Variants of an antibody Fv against HicA

The target is the HicA protein from Sphingobacteriaceae: MSLPLTNHTLEKLEQLLLAIGFKVRYEKGNFKTGSCLLEHNKIVVVNKFSNLEGKIAALITLIKQTNPDENLLDEKQRQFFHSLQQTELF

The starting Fv, numbered sequentially along each chain: VH: QVQLQQSGPRLVRPSQTLSLTCAISGDSLSKPDIIGSWIRQSPSRGLEWLGRTYPYFSELNDYAVSVKSRITVNPDTSRNQFTLQLNSVTPEDTALYYCARKLLPTSPDDEEIEYWGQGTLVTVSS VL: QSALTQPASVSGSPGQSITISCTGTSSDIGGYDAASWYQQHPDKAPKVLLYEVSKRASGVSSRFSGSKSGNTASLTISGLQAEDQADYHCSSFASNNPFVFGGGTKLTVL

Folding the sequences together gives this model.
């Protein structure tokens, strides 16, 4: 499966992370895009200066490291989540 | 409505630590997406960004190169405020100090909403 | 010296358009779409007008617009009004110093 590198894909990843219990935030800086995992505040901060491919890859990597309660996902989101497990990252 | 109220000394002696406080009303610093910042203004240097703190993301805290060795910006979520500490001050640190609060946007196109305090004039002299 | 260069002053008549420049380097204005503009009236805190080069903050008149070319960002005020008389500051993200400001421009409305 190929995943288009588009803003629509980024939005789908953001919505999936929200359903898993994460918040996505954007900030300007020199930091590497990643997550700050707090016990009750799961937030990923995306560096606004990352290109679209970099943003998408970072969010996919984070999602692949999660083990969500799939009952919180609707059917389309569950299918999307499982499709990401088959996506090869560079 | 979000308002920022600043407090702190107006006179600080050289070599001492300048400490200023920014209290937020109309919003909560316990929200993890709030950023606290400090900016100062002087006739000779104009506006100068000093640093920012993320209450729950201390690894993202960032400081201007000119003050990086002397500055700390700390949240105090229990008092809904954040502080500036600037060590080893000299007369060159005399300025009008502002605090500001910004929300992290939820998408790349969302507006960065920013509120500023009223300013605190700090004089550094013997 | 300010990291970003602005003219010290500009002037214009009511109804005219004026442009304020903000020149940096490839390490700030030229390298990032992060130029911002602030308006500051006497004895008041600065107020953000534009961010990310051309995006207007909420409540800011469409008379204010922004652009950049190379290492120079520009603020344009159309339909100049008396209340536009203020100081204008530019800022940007910078790779070697997280955020930098220009020296400010005093706009006089004659």
């Amino acid at each position: 499966m190929s995943l288009p590198l588009t803003n629509h894909t980024l939005e789908k990843l953001e919505q999936l992370l929200l359903a898993i219990g994460f918040k996505v935030r954007y900030e300007k800086g020199n930091f590497k895009t990643g997550s700050c995992l707090l016990e009750h505040n799961k937030i990923v901060v995306v560096n606004k200066f990352s290109n679209l491919e970099g943003k998408i890859a970072a969010l996919i990597t984070l999602i692949k490291q999660t083990n969500p309660d799939e009952n919180l996902l609707d059917e389309k989101q569950r299918q999307f989540f499982h499709s990401l497990q088959q996506t090869e990252l560079f | 409505q979000v308002q920022l109220q600043q407090s702190g000394p107006r006179l600080v002696r050289p070599s001492q630590t300048l400490s200023l406080t920014c209290a937020i009303s109309g919003d909560s610093l316990s929200k993890p997406d709030i950023i606290g910042s400090w900016i100062r203004q002087s006739p000779s240097r104009g506006l100068e960004w000093l640093g920012r703190t993320y209450p729950y993301f201390s690894e993202l805290n960032d400081y201007a190169v000119s003050v990086k060795s002397r500055i700390t910006v700390n949240p105090d979520t229990s008092r809904n405020q954040f502080t500036l500490q600037l060590n080893s001050v000299t007369p060159e640190d005399t300025a009008l100090y502002y605090c500001a609060r910004k929300l992290l946007p939820t998408s790349p196109d969302d507006e960065e909403i920013e509120y500023w305090g009223q300013g605190t004039l700090v004089t550094v002299s013997s | 010296q300010s990291a970003l260069t602005q003219p010290a002053s500009v002037s214009g008549s009511p109804g005219q358009s004026i442009t304020i420049s903000c020149t940096g380097t490839s390490s700030d204005i030229g390298g990032y779409d992060a130029a911002s503009w602030y308006q500051q009236h006497p004895d008041k805190a600065p107020k953000v007008l534009l961010y990310e080069v051309s995006k207007r903050a909420s409540g800011v008149s469409s008379r204010f617009s922004g652009s950049k070319s190379g290492n120079t960002a520009s603020l344009t005020i159309s339909g100049l009004q008396a209340e536009d008389q203020a100081d204008y500051h530019c800022s940007s993200f910078a790779s070697n110093n997280p955020f930098v400001f220009g020296g400010g421009t005093k706009l006089t409305v004659l």

Every structure and binding outcome described here is a computational prediction, not a measurement.

1. We begin with light-chain Y32W, and predicted affinity falls. In the starting design, this CDR-L1 tyrosine rests against target Phe49. The tryptophan variant cannot be placed reliably, so we have no contacts to explain the loss. The start remains the running best.

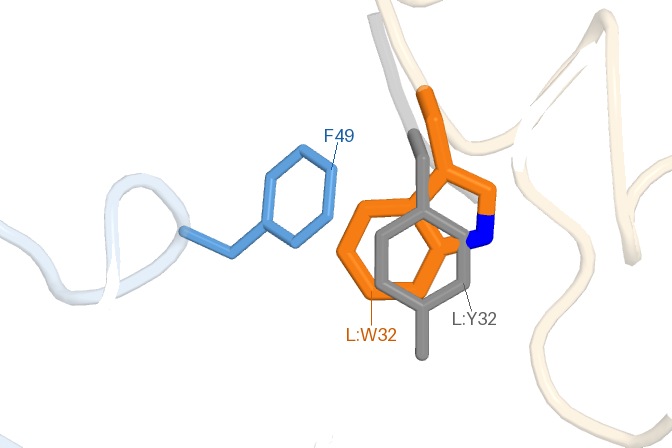
Light-chain Y32W beside target Phe49, with the old side chain gray, the new one orange and the target blue. In every panel, a dashed line is a polar contact in that particular model; some don't hold up in repeat predictions, and the text doesn't count them.

2. Heavy-chain L104M+S107Y is expected to enhance affinity. In CDR-H3, the methionine keeps the leucine's contacts with target Arg25 and Glu27 and also reaches Val45. Where the serine only grazes target Tyr26, the tyrosine lies against Glu14, Leu18 and Val24, and its backbone hydrogen-bonds to that of Val24. The added packing plausibly outweighs salt bridges lost elsewhere, though we cannot credit either change alone. Both carry forward.

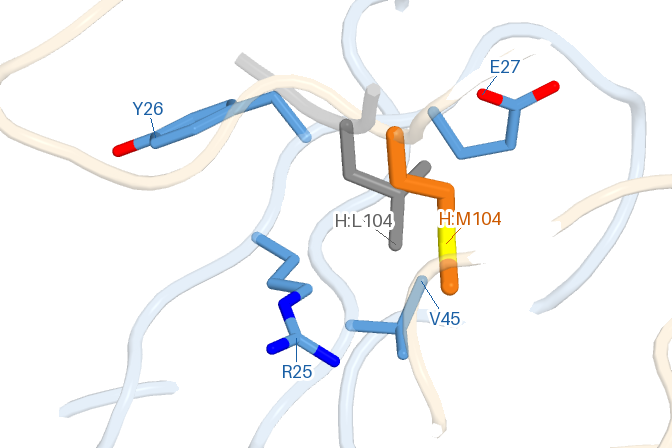
Heavy-chain L104M with target Arg25, Tyr26, Glu27 and Val45.

3. With heavy-chain Y56L, predicted binding is weaker. This CDR-H2 tyrosine has no stable target contact in the running best, whereas the leucine meets target Leu38. Heavy-chain Tyr107 loses its packing against target Val24, but the local contacts do not explain the decline. We keep the tyrosine.

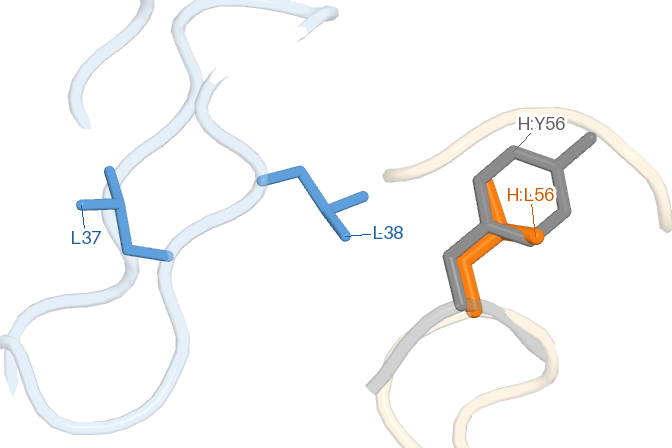
Heavy-chain Y56L near target Leu37 and Leu38.

4. Light-chain Y32V+E52L is predicted to be damaging. The valine still touches target Phe49. In CDR-L2, however, the glutamate forms salt bridges with target Lys28 and Lys48, while the leucine only brushes Lys48. Removing a negative charge beside these lysines is a likely cost, although the smaller valine may contribute. Neither change stays.

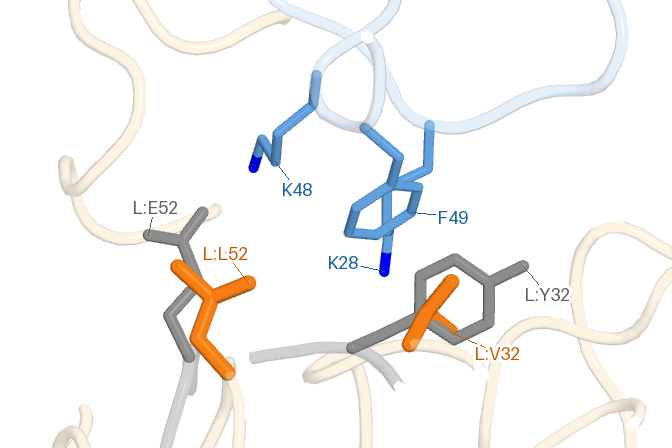
Light-chain Y32V+E52L with target Lys28, Lys48 and Phe49.

5. For heavy-chain L60Y, the predicted effect is negative. The CDR-H2 leucine nestles against target Phe31 and Val45; the tyrosine gives up both and merely skims Lys32 and Gly34. This hydrophobic patch seems to suit a compact side chain better than a long, polar-tipped ring, and the leucine remains.

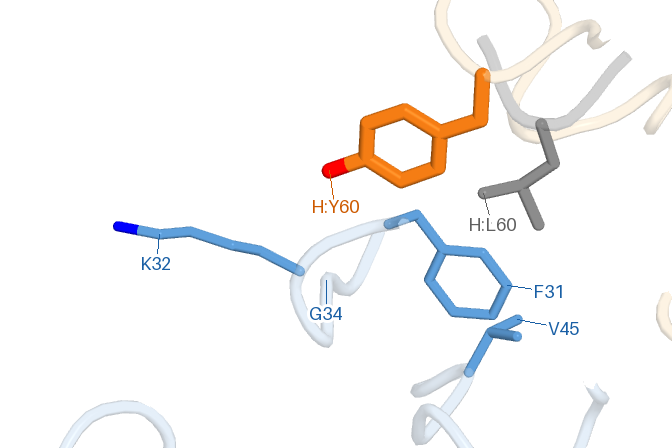
Heavy-chain L60Y among target Phe31, Lys32, Gly34 and Val45.

6. Next is heavy-chain P32G, and predicted affinity rises. The CDR-H1 proline sits against target Ile43, which the glycine hardly touches. Yet the pose shifts, trading some contacts for others: the heavy-chain Lys31 backbone hydrogen-bonds to target Lys23, and heavy-chain Ile35 meets target Glu27 as heavy-chain Tyr54 leaves it. Glycine's flexibility may let the loop settle more favorably. The change joins the running best.

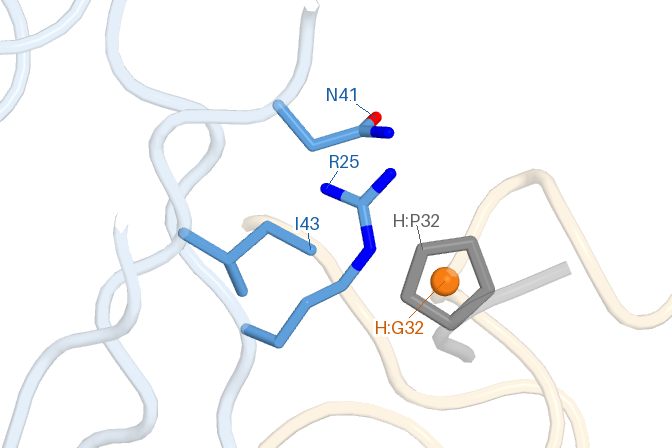
Heavy-chain P32G with target Arg25, Asn41 and Ile43.

7. Heavy-chain K102R is predicted to be tolerated, with no clear gain. Either CDR-H3 side chain forms a salt bridge with target Glu27 while lying near the like-charged Lys28. The arginine adds packing against Glu27, but light-chain Glu52 loses its bridge to target Lys28. These effects may cancel, and we retain the lysine.

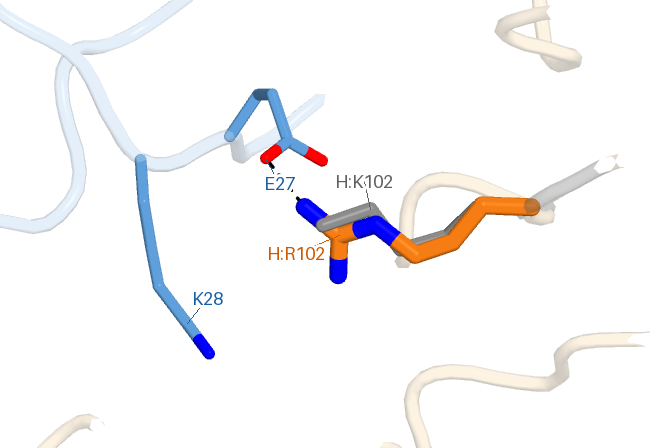
Heavy-chain K102R beside target Glu27 and Lys28.

8. Heavy-chain Y107E + light-chain F93M is expected to reduce affinity sharply. The tyrosine leans on target Glu14 and hydrogen-bonds to Gln15; the glutamate instead puts a negative charge beside Glu14. In CDR-L3, the methionine keeps the phenylalanine's contacts with target Gly29 and Phe49 and adds Asn30. Charge repulsion and the loss of aromatic rings could both matter. We keep neither change.

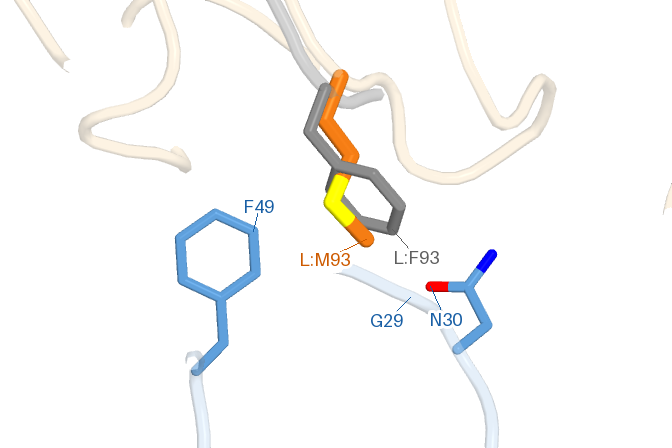
Light-chain F93M with target Gly29, Asn30 and Phe49.

9. Light-chain Y32F leaves predicted affinity about the same. The phenylalanine lies against target Phe49 as the tyrosine does, which suggests that the ring makes the contact and the hydroxyl adds little. The running best is unchanged.

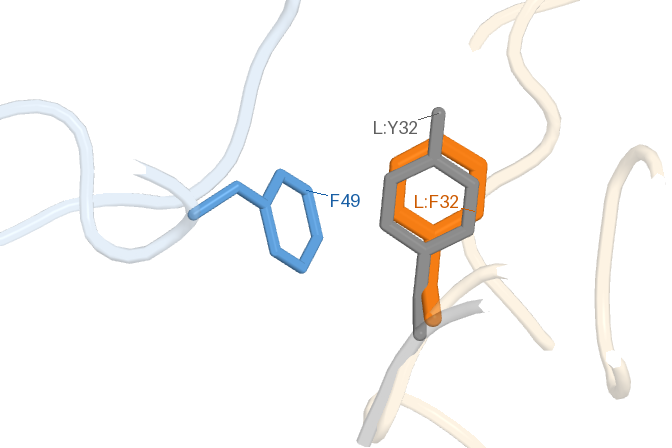
Light-chain Y32F next to target Phe49.

10. Heavy-chain Y54F + light-chain A34D is predicted to be advantageous. In CDR-H2, a tyrosine that scarcely reaches target Ile43 and Val45 gives way to a phenylalanine resting against Glu27. In CDR-L1, the aspartate preserves the alanine's contacts with target Lys28 and Phe49 and adds a salt bridge to Lys28. The pose also shifts, and heavy-chain Asp33 gains bridges to target Lys23 and Arg25. Better charge pairing is a plausible reason, but the changes are not tested separately. Both enter the running best.

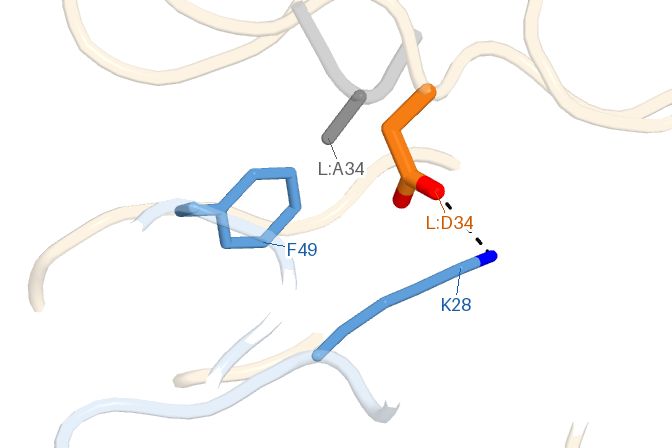
Light-chain A34D with target Lys28 and Phe49.

11. With heavy-chain M104Y+P105Y, the predicted effect is neutral. Heavy-chain Tyr104 covers target Arg25, Glu27 and Val45 like the methionine, but loses a backbone hydrogen bond to Arg25. Heavy-chain Tyr105 keeps the proline's backbone bond to target Tyr26, adds packing along Tyr26, Glu27, Lys28 and Lys48, and hydrogen-bonds to Lys28. Losses, including the bridge from heavy-chain Asp33 to target Lys23, may offset these gains. The pair is set aside.

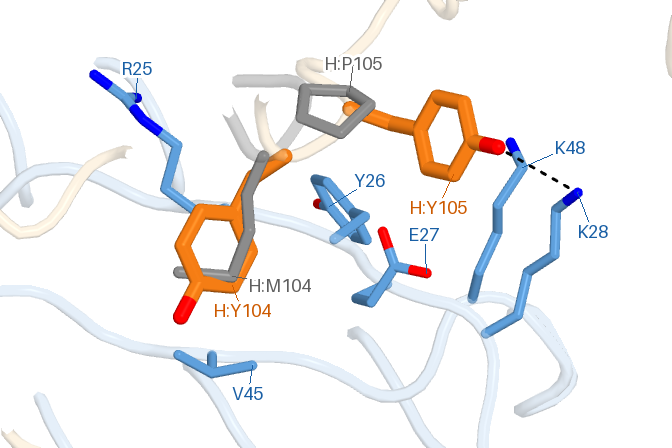
Heavy-chain M104Y+P105Y along target Arg25 to Lys28, with Val45 and Lys48.

12. Predicted binding holds steady with heavy-chain Y107F. The phenylalanine gives up hydrogen bonds to target Glu11 and Gln15 and the contact with Leu18. It still lies along the target helix at Glu11, Glu14 and Gln15 and keeps the backbone bond to Val24, so the hydroxyl appears dispensable. The running best keeps its tyrosine.

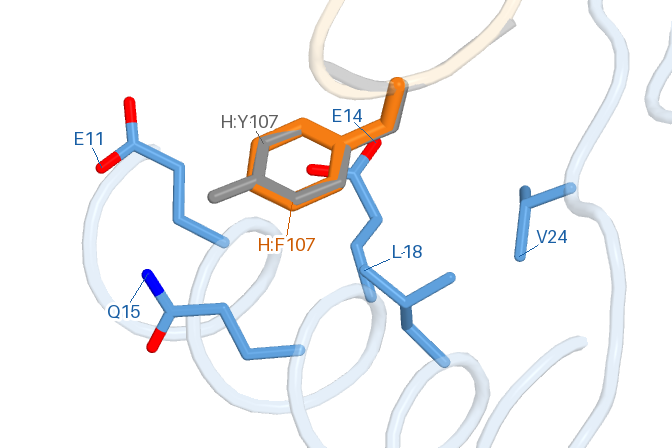
Heavy-chain Y107F with target Glu11, Glu14, Gln15, Leu18 and Val24.

13. Heavy-chain F57Y+Y107R makes little difference to predicted affinity. The CDR-H2 phenylalanine touches target Cys36, Ile43 and Val45, and its replacement keeps only Cys36. At heavy-chain position 107, the arginine loses the tyrosine's hydrogen bonds and some packing but forms a salt bridge with target Glu14. That attraction may compensate for the losses. Neither change carries forward.

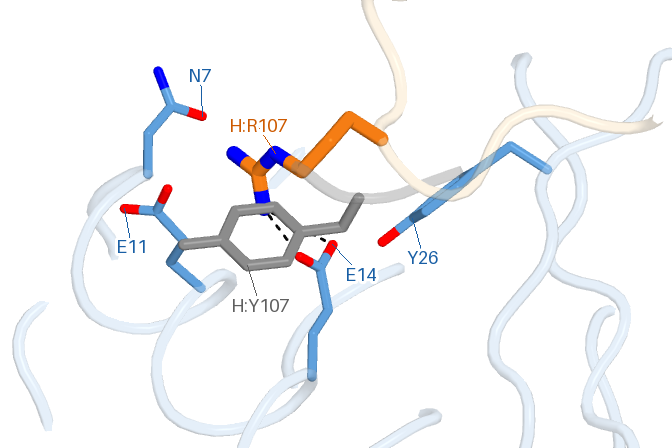
Heavy-chain Y107R, with the old binder overlaid on the new pose, near target Asn7, Glu11, Glu14 and Tyr26.

14. Heavy-chain K31Q+Y107K is predicted to be tolerated without benefit. In CDR-H1, a backbone hydrogen bond to target Asn41 gives way to glancing contacts. Heavy-chain Lys107 trades the tyrosine's packing and hydrogen bonds for a salt bridge to target Glu14, again suggesting that a positive charge can stand in for the ring. The running best stands.

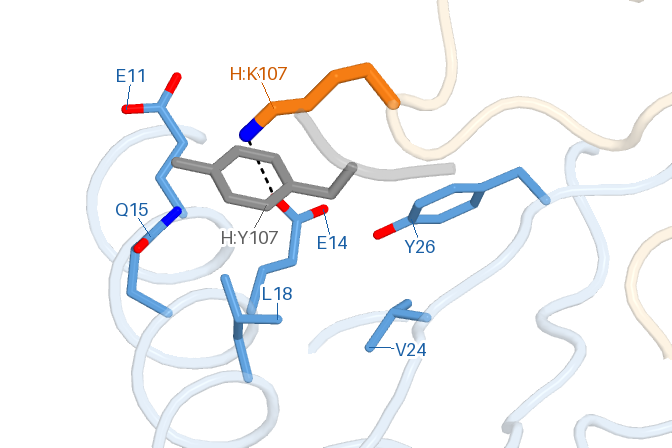
Heavy-chain Y107K with target Glu11, Glu14, Gln15, Leu18, Val24 and Tyr26.

15. With heavy-chain T106I + light-chain F93R, predicted affinity falls steeply. The threonine hydrogen-bonds to the target Val24 backbone and rests against Arg25; the isoleucine, lacking a hydroxyl, does neither. The arginine keeps the phenylalanine's contacts with target Gly29 and Phe49 and adds hydrogen bonds to Gly29 and Asn30, but it no longer packs against Lys28 and brings positive charge toward an already basic patch. Either change could be responsible, and both are dropped.

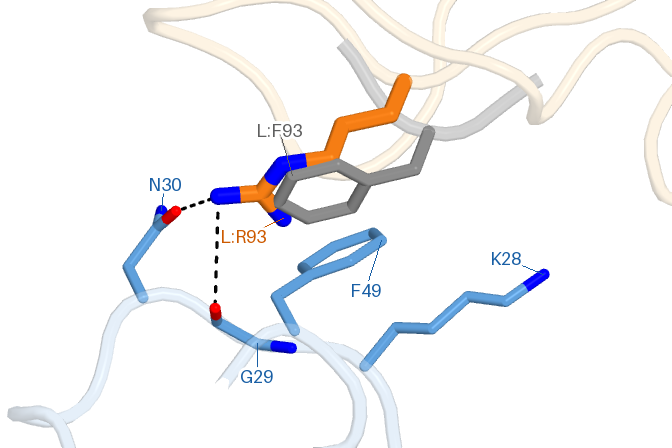
Light-chain F93R among target Lys28, Gly29, Asn30 and Phe49.

16. Light-chain S36P leaves predicted binding essentially unchanged. Serine and proline alike only graze target Lys28, so this CDR-L1 position probably contributes little directly. Heavy-chain Glu112 gains a salt bridge to target Lys48 with no evident benefit, and the serine stays.

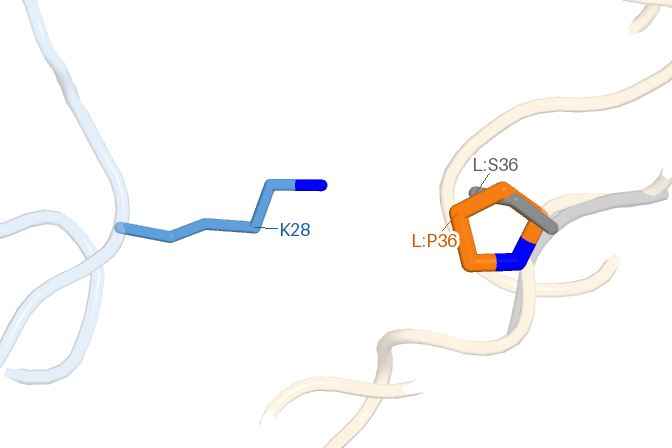
Light-chain S36P near target Lys28.

The best design overall comes from trial 10 and carries heavy-chain P32G+Y54F+L104M+S107Y with light-chain A34D. Its predicted binding is far stronger than that of the start, and its interface is modelled with moderate confidence.

Its sequence is: VH: QVQLQQSGPRLVRPSQTLSLTCAISGDSLSKGDIIGSWIRQSPSRGLEWLGRTFPYFSELNDYAVSVKSRITVNPDTSRNQFTLQLNSVTPEDTALYYCARKLMPTYPDDEEIEYWGQGTLVTVSS VL: QSALTQPASVSGSPGQSITISCTGTSSDIGGYDDASWYQQHPDKAPKVLLYEVSKRASGVSSRFSGSKSGNTASLTISGLQAEDQADYHCSSFASNNPFVFGGGTKLTVL

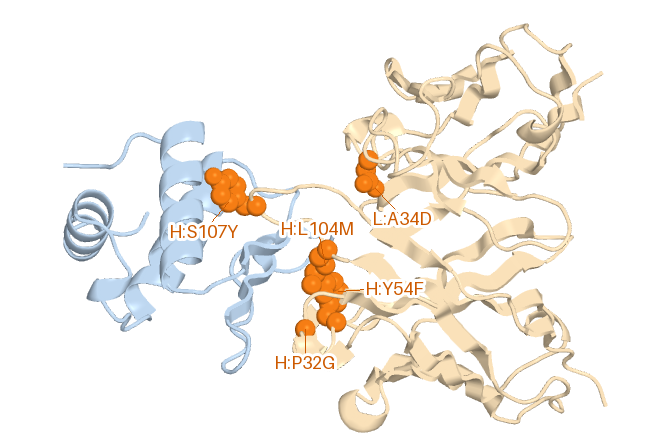
The final complex, with the target pale blue, the binder pale orange and side chains that differ from the start as orange spheres.

So what does HicA want from a binder? The predictions favor a CDR-H3 that hydrogen-bonds along target Val24 to Tyr26, with a large side chain such as methionine at heavy-chain position 104 and a small hydroxyl-bearing threonine at 106. Heavy-chain position 107 faces an acidic helix and accepts an aromatic ring or a positive charge.

They also favor matched charges: heavy-chain Asp33 opposite target Lys23 and Arg25, heavy-chain Arg52 and Lys102 opposite target Glu27, and heavy-chain Glu112 with light-chain Asp34 and Glu52 around target Lys28 and Lys48. Heavy-chain Phe54, Phe57 and Leu60 supply nonpolar packing, and flexible glycine is preferred to proline at heavy-chain position 32. Light-chain positions 32 and 93 each offer a single aromatic ring to target Phe49.

The predictions argue against tryptophan at light-chain position 32, and against leucine at 56 or tyrosine at 60 in the heavy chain. Less certainly, because the evidence comes from paired changes, they disfavor an acid at heavy-chain position 107 and the loss of heavy-chain Thr106, light-chain Glu52 or light-chain Phe93.